# Nanobody substitutions against a bacterial iron-sulfur cluster assembly accessory protein

The target is a bacterial iron-sulfur cluster assembly accessory protein. Its site combines a helical patch of acidic and hydrophobic residues with neighbouring glycine-rich strands.

Target sequence: MGNQTLHITESAKSRISLMREKKDDPSLNLRVTVNGGGCAGYEIELAFDNAVSKEDTVFEGCVVTDDISLDLIKDSKIDFVTSTMGEEFKVLNPNAVSQCGCGTSFSL

Starting nanobody: QVQLVESGGGLVRTGGSLRLSCAASGSGLRAVRHKWYRQAPGLQREWIATIYFSGDTTYASSVEGRFTGSRENEETVYLYLNNLEPEDTAVYYCEVFSLFNRQYYWGQGTQVTVSS

Here is the predicted structure of the unmutated complex.
């Protein structure tokens, strides 16, 4: 297995740090989970939690994903962006063949 | 509903080769990780290979260099068995993890018999 990684932008790191301050929990990570479903067949779920299990990998001390999810989203960019729809985290998967319009579902 | 079928087993002489297949059929299966196991009579089931969604494969030391796993697509993976020895005789099983419901599925197995 080659080196699998996620690329976390400074904007995303800053937002995660802000959330840690707001929740008074310096151990919070942004959890990225892939589930089956959604309009394109796979769906990204984003949540904050402080649990880390043996199947998890923590990237840059602040983003966590399980090994099955990582296999599907390797080399993705985790960003925090401002748009006309507000502020949100985005997962930009270079291996995705298509994405649903909302950006949370993708195909491979 | 979901069926997982291993095939390609058979009788082969020492030094021979076989290709095993693991094919899923049915609806709703998001098969993203396959594993191959084997079980000889009276022994515990032995993990032999993991085939990731990307096609990358890891192996148990007992088969590394002789067996090669590959992924054709979400539904089908293969295990190429080369330089077979009598101790490779076993029923070979495929295990699949489905993201649809985060459940494991197993096939019925395919018999491989290696004669000296």
């Amino acid at each position: 297995m080659g080196n699998q990684t996620l690329h976390i932008t400074e904007s995303a790191k800053s937002r995660i740090s802000l959330m840690r301050e707001k929740k008074d929990d310096p151990s919070l990570n942004l959890r990225v989970t892939v589930n089956g479903g959604g309009c394109a067949g796979y769906e990204i779920e984003l949540a904050f939690d402080n649990a880390v299990s043996k199947e998890d990998t923590v990237f840059e001390g602040c983003v966590v994903t399980d090994d099955i999810s990582l296999d599907l989203i390797k080399d993705s960019k985790i960003d925090f962006v401002t748009s006309t729809m507000g502020e949100e985290f985005k997962v930009l998967n270079p291996n995705a063949v298509s994405q649903c319009g909302c950006g949370t579902s993708f195909s491979l | 509903q979901v069926q997982l079928v291993e095939s390609g087993g058979g009788l082969v002489r020492t030094g021979g080769s076989l290709r095993l297949s693991c094919a899923a059929s049915g609806s709703g299966l998001r098969a993203v990780r396959h594993k191959w196991y084997r079980q000889a009579p009276g022994l515990q089931r032995e993990w032999i290979a993991t085939i990731y969604f990307s096609g990358d494969t890891t192996y148990a030391s007992s088969v590394e260099g002789r067996f090669t796993g590959s992924r054709e697509n979400e539904e089908t993976v293969y295990l190429y068995l080369n330089n077979l020895e009598p101790e490779d005789t076993a029923v070979y099983y495929c295990e699949v993890f489905s993201l649809f419901n985060r459940q494991y599925y197993w096939g019925q197995g395919t018999q491989v018999t290696v004669s000296s």

Every structure and binding effect described here is computed, not measured. Numbering is sequential along each chain, not an antibody scheme. Each round makes substitutions in the binder and compares the result with the parent, the best design so far.

## Round 1: arginine 33 to valine, phenylalanine 100 to proline

In CDR1, Arg33 forms a salt bridge and hydrogen bond with target Asp67 and rests against Ile68. In CDR3, Phe100 grazes target Gly36. Swapping in both substitutions is predicted to leave an equally good binder, so the parent stays. Val33 retains only Ile68, but new hydrogen bonds from binder Tyr52 and Ser54 to target Asp67 and Asp71 may compensate.

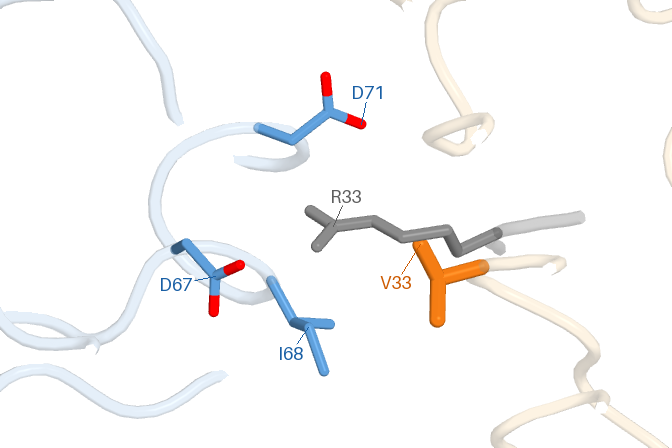
Arginine 33 to valine near Asp67, Ile68 and Asp71, with the old side chain gray, the new one orange and target residues blue. Throughout, dashed lines are the polar contacts of just the one model drawn; the text counts only contacts that most of the models share.

## Round 2: tyrosine 52 to glycine, serine 54 to threonine

In CDR2, Tyr52 lies against target Met1 and Asp71, while Ser54 brushes Asp71 and Lys74. With both substitutions in place, predicted binding is weaker than the parent's. No reliable pose emerges, and either the missing ring or the added methyl could be responsible.

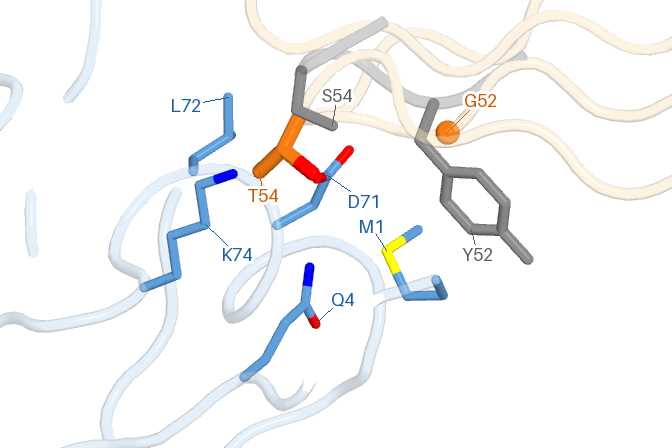
Tyrosine 52 to glycine and serine 54 to threonine, overlaid on the parent's pose near target Met1, Asp71 and Lys74.

## Round 3: valine 32 to methionine

Val32, in CDR1, sits against target Tyr42 and Leu72. Against the parent, this variant wins on predicted affinity and replaces it. Met32 makes no steady contact itself, but binder Arg33 and Lys35 gain salt bridges to target Glu55, while two hydrogen bonds to the target backbone go. The benefit may come from repositioning the loop.

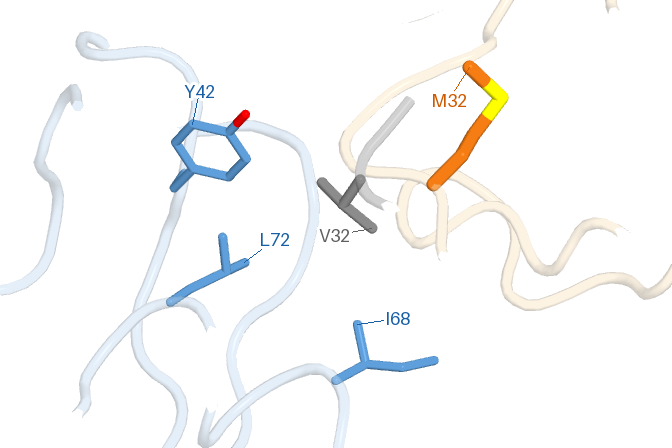
Valine 32 to methionine near target Tyr42, Ile68 and Leu72.

## Round 4: arginine 33 to valine

Arg33 now bridges target Glu55 and Asp67 and touches Ile68. Once valine is introduced, the modelled binder becomes far weaker, with no dependable pose. Losing the positive charge probably matters more in this parent than in round 1, although that variant also carried Pro100.

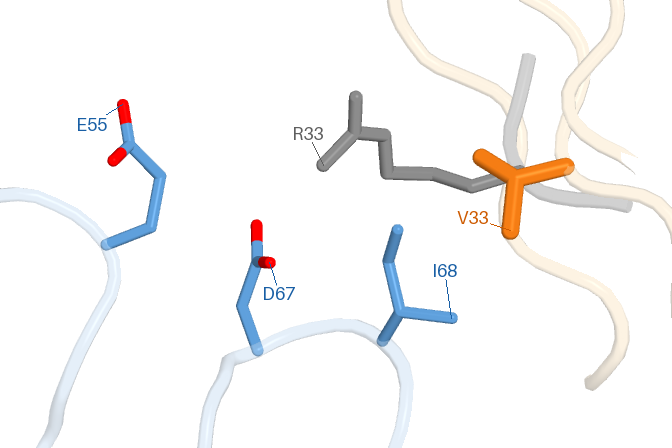
Arginine 33 to valine near target Glu55, Asp67 and Ile68.

## Round 5: serine 54 to histidine

Ser54 now hydrogen bonds to target Asp71 and Lys74. Swapping in histidine is expected to leave a much weaker binder. The complex cannot be placed with confidence, plausibly because a ring does not fit where the small hydroxyl sits.

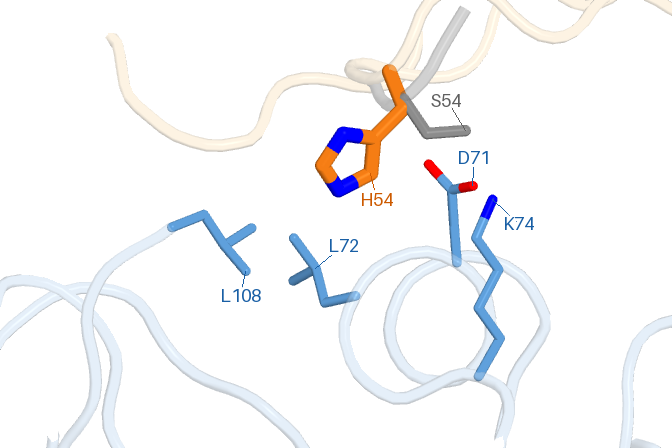
Serine 54 to histidine near target Asp71, Leu72 and Lys74.

## Round 6: phenylalanine 53 to valine, serine 54 to phenylalanine

Phe53 covers target Leu72 and Leu108, and its backbone joins Ser54 in bonding to Asp71. With this pair in place, computed binding is weaker than the parent's and the pose is uncertain. Reduced hydrophobic cover and the lost hydroxyl are both possible causes.

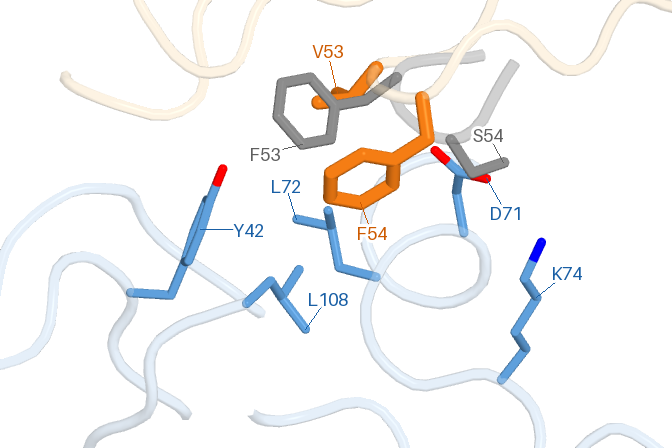
Phenylalanine 53 to valine and serine 54 to phenylalanine near target Asp71, Leu72, Lys74 and Leu108.

## Round 7: tyrosine 52 to arginine, tyrosine 104 to methionine

Tyr52 hydrogen bonds to target Asp67 and leans on Asp71, whereas Tyr104, in CDR3, has no stable contact. Against the parent, the variant loses heavily on predicted affinity and finds no clear pose. Nearby acids evidently do not guarantee that arginine can replace the ring, though Met104 may share the blame.

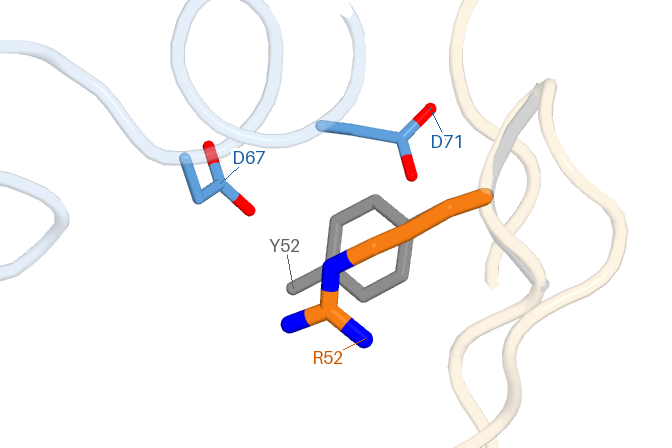
Tyrosine 52 to arginine, overlaid on the parent's pose near target Asp67 and Asp71.

## Round 8: phenylalanine 53 to tyrosine, aspartate 56 to glutamine

Phe53 contacts target Leu72 and Leu108. Asp56, also in CDR2, pairs with target Lys74 but lies near the like-charged Asp71. Once both substitutions are introduced, the binder becomes far weaker in the prediction, without a credible pose. Losing the salt bridge may outweigh any relief of repulsion, or the new hydroxyl may sit badly among leucines.

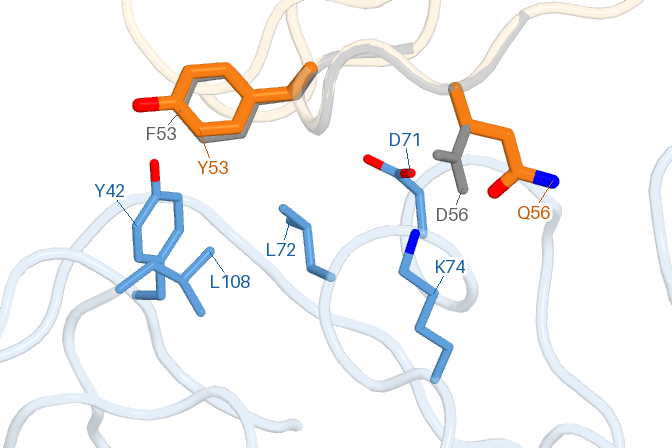
Phenylalanine 53 to tyrosine and aspartate 56 to glutamine, overlaid on the parent's pose near target Asp71, Leu72, Lys74 and Leu108.

## Round 9: phenylalanine 97 to isoleucine, leucine 99 to isoleucine

In CDR3, Phe97 touches target Ile68, and Leu99 touches Val34 and Tyr42. Swapping in both isoleucines is predicted to give a stronger binder, which becomes the parent. Those contacts survive, Ile99 adds target Ile68 and Leu72, and binder Arg102 reaches Ile68 and Ser69. Together the branched side chains seem to fit this hydrophobic patch better.

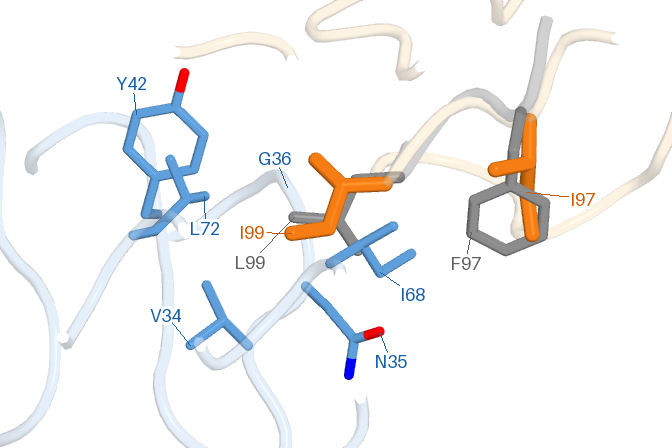
Phenylalanine 97 and leucine 99 to isoleucine near target Val34, Tyr42, Ile68 and Leu72.

## Round 10: arginine 33 to lysine, threonine 57 to isoleucine

Arg33 pairs with target Asp67 and touches Ile68, while Thr57, in CDR2, has no lasting contact. With both substitutions in place, modelled binding is far weaker than the parent's. Lys33 keeps the salt bridge and binder Arg102 leaves target Ile68, a small change for so large a drop.

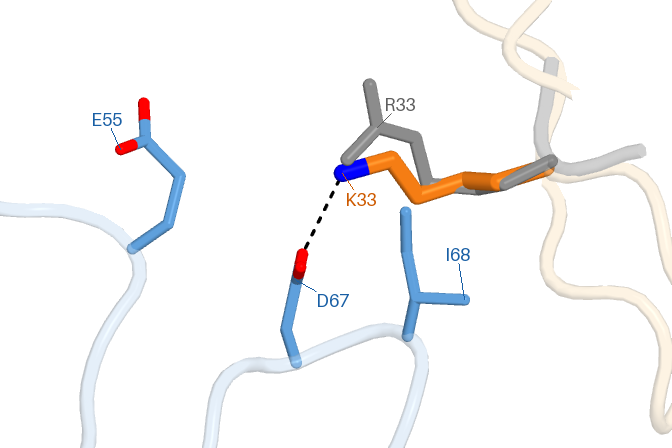
Arginine 33 to lysine near target Glu55, Asp67 and Ile68.

## Round 11: arginine 33 to lysine

The same contacts of Arg33, with target Asp67 and Ile68, are at stake. Against the parent, lysine alone loses by a wide margin on predicted affinity. It keeps both, but binder Lys35, Ile99 and Arg102 let go of target Glu55, Leu72 and Ile68 respectively. In this parent, preserving the charge apparently does not preserve the surrounding fit.

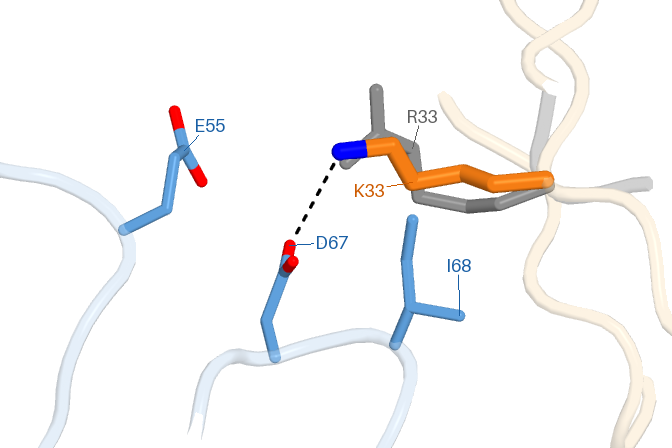
Arginine 33 to lysine, on its own, near target Glu55, Asp67 and Ile68.

## Round 12: threonine 57 to isoleucine

Thr57 has no persistent partner on the target. Once isoleucine is introduced, the binder is expected to become weaker. Ile57 has no partner either, so the contacts do not explain the loss.

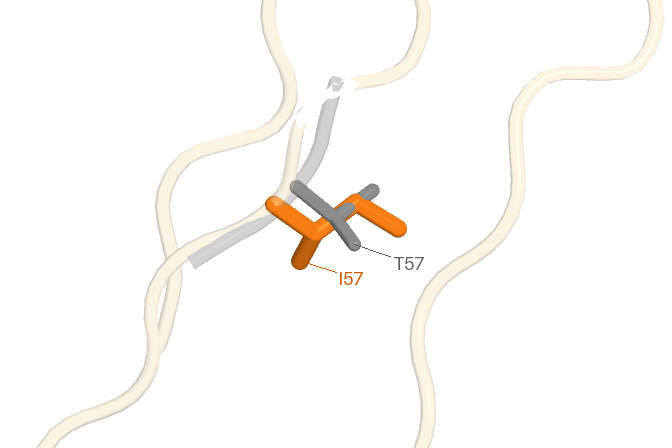
Threonine 57 to isoleucine, with no target residue close enough to draw.

## Round 13: threonine 58 to aspartate, tyrosine 104 to glycine

Neither Thr58, in CDR2, nor Tyr104 steadily touches the target. Swapping in this pair leaves a much weaker predicted binder with no settled pose. Extra negative charge may suit the acidic site poorly, but the two effects are not separated.

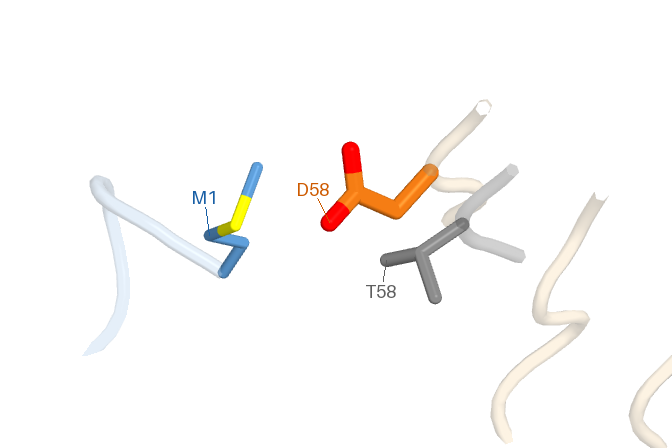
Threonine 58 to aspartate near target Met1.

## Round 14: arginine 33 to lysine, tyrosine 104 to glycine

Arg33 still engages target Asp67 and Ile68, and Tyr104 has no regular partner. With both substitutions in place, predicted binding is stronger, and the variant becomes the parent. Lys33 bridges target Glu55 and Asp67, and binder Arg30 hydrogen bonds to Gly41 and Tyr42, though binder Lys35 loses its salt bridge. Gly104 makes no contact, yet it is the only difference from round 11. It may let the loops settle in a way that suits lysine.

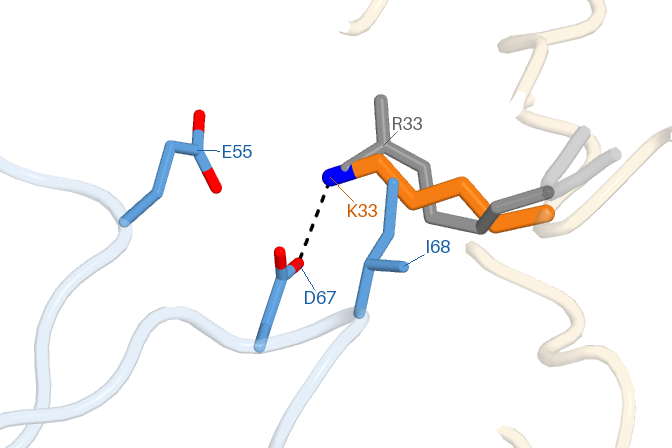
Arginine 33 to lysine near target Glu55, Asp67 and Ile68.

## Round 15: tyrosine 52 to tryptophan, isoleucine 99 to tyrosine

Tyr52 hydrogen bonds to target Asp67, and Ile99 now lies along target Asn35, Gly36 and Tyr42. Against the parent, the variant loses on computed affinity. Trp52 keeps the packing but not the hydrogen bond, Tyr99 shifts to target Ile68, Asp71 and Leu72, and binder Arg30 releases Gly41 and Tyr42. These losses seem to outweigh the new contacts.

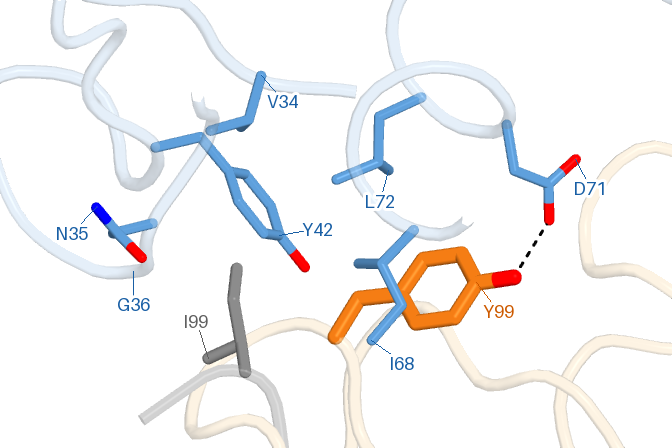
Isoleucine 99 to tyrosine near target Gly36, Tyr42, Ile68, Asp71 and Leu72.

## Round 16: tyrosine 52 to phenylalanine, phenylalanine 100 to tyrosine

Tyr52 bonds to target Asp67 and rests on Asp71, while Phe100 lies on target Gly36. Once both substitutions are introduced, the modelled binder becomes weaker. Both rings keep their packing, so the lost hydrogen bond to Asp67 is the likeliest cause, although Tyr100 may contribute.

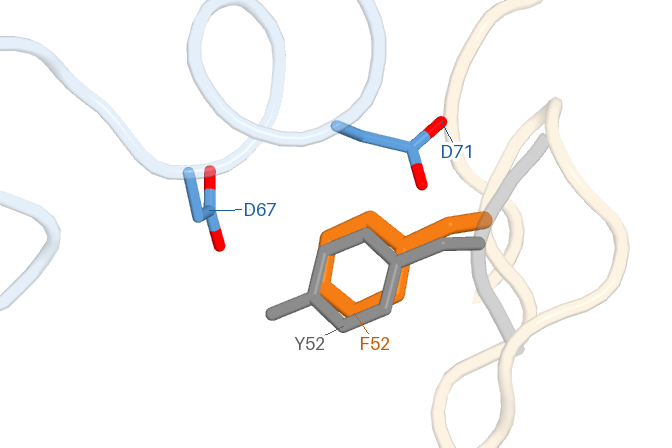
Tyrosine 52 to phenylalanine near target Asp67 and Asp71.

## Round 17: lysine 33 to serine, histidine 34 to arginine

Lys33 bridges target Glu55 and Asp67, while the adjacent His34 has no steady contact. Swapping in both substitutions is predicted to leave a far weaker binder, with no trustworthy pose. A charge moved one position along probably cannot reach the same acids.

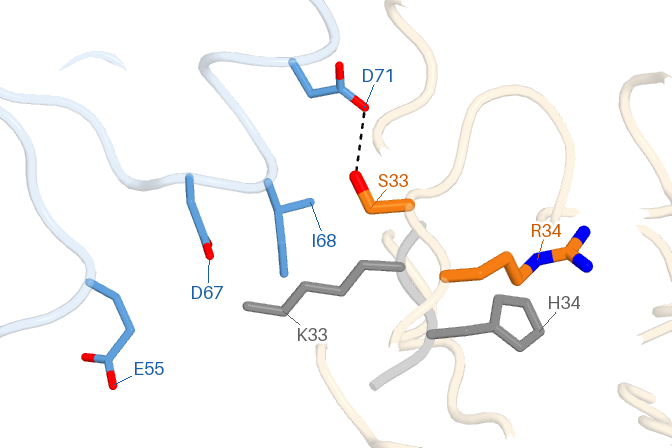
Lysine 33 to serine and histidine 34 to arginine near target Glu55, Asp67, Ile68 and Asp71.

## The resulting design

The best design comes from round 14 and carries Met32, Lys33, Ile97, Ile99 and Gly104. Its predicted binding is far better than the starting nanobody's, with moderate confidence in the interface.

Final sequence: QVQLVESGGGLVRTGGSLRLSCAASGSGLRAMKHKWYRQAPGLQREWIATIYFSGDTTYASSVEGRFTGSRENEETVYLYLNNLEPEDTAVYYCEVISIFNRQGYWGQGTQVTVSS

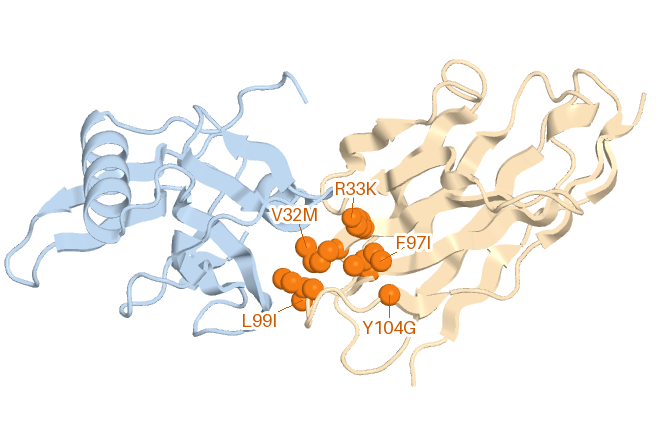
The final complex, with the target pale blue, the binder pale orange and the substituted side chains as orange spheres.

## What this target wants from a binder

The predictions favor a long, positive side chain at binder position 33, facing target Glu55 and Asp67, with lysine preferred only alongside Gly104. In CDR2 they favor Tyr52 bonding to target Asp67, Phe53 covering Leu72, a small Ser54 bonding to Asp71 and Lys74, and Asp56 pairing with Lys74. Much of that evidence comes from paired substitutions.

The hydrophobic surface around target Tyr42, Ile68 and Leu72 appears to suit the binder's Met32, which finally touches Ile68 and Leu72, and its isoleucines at 97 and 99. Binder Arg30 holds target Gly41 and Tyr42, while binder Arg102 reaches Val34, Asp66 and Ser69.

The predictions argue against rings at binder position 54, replacing Tyr52, and removing the charge at 33 once it serves both acids. Positions without contacts, such as 57 and 104, should not be assumed free to change.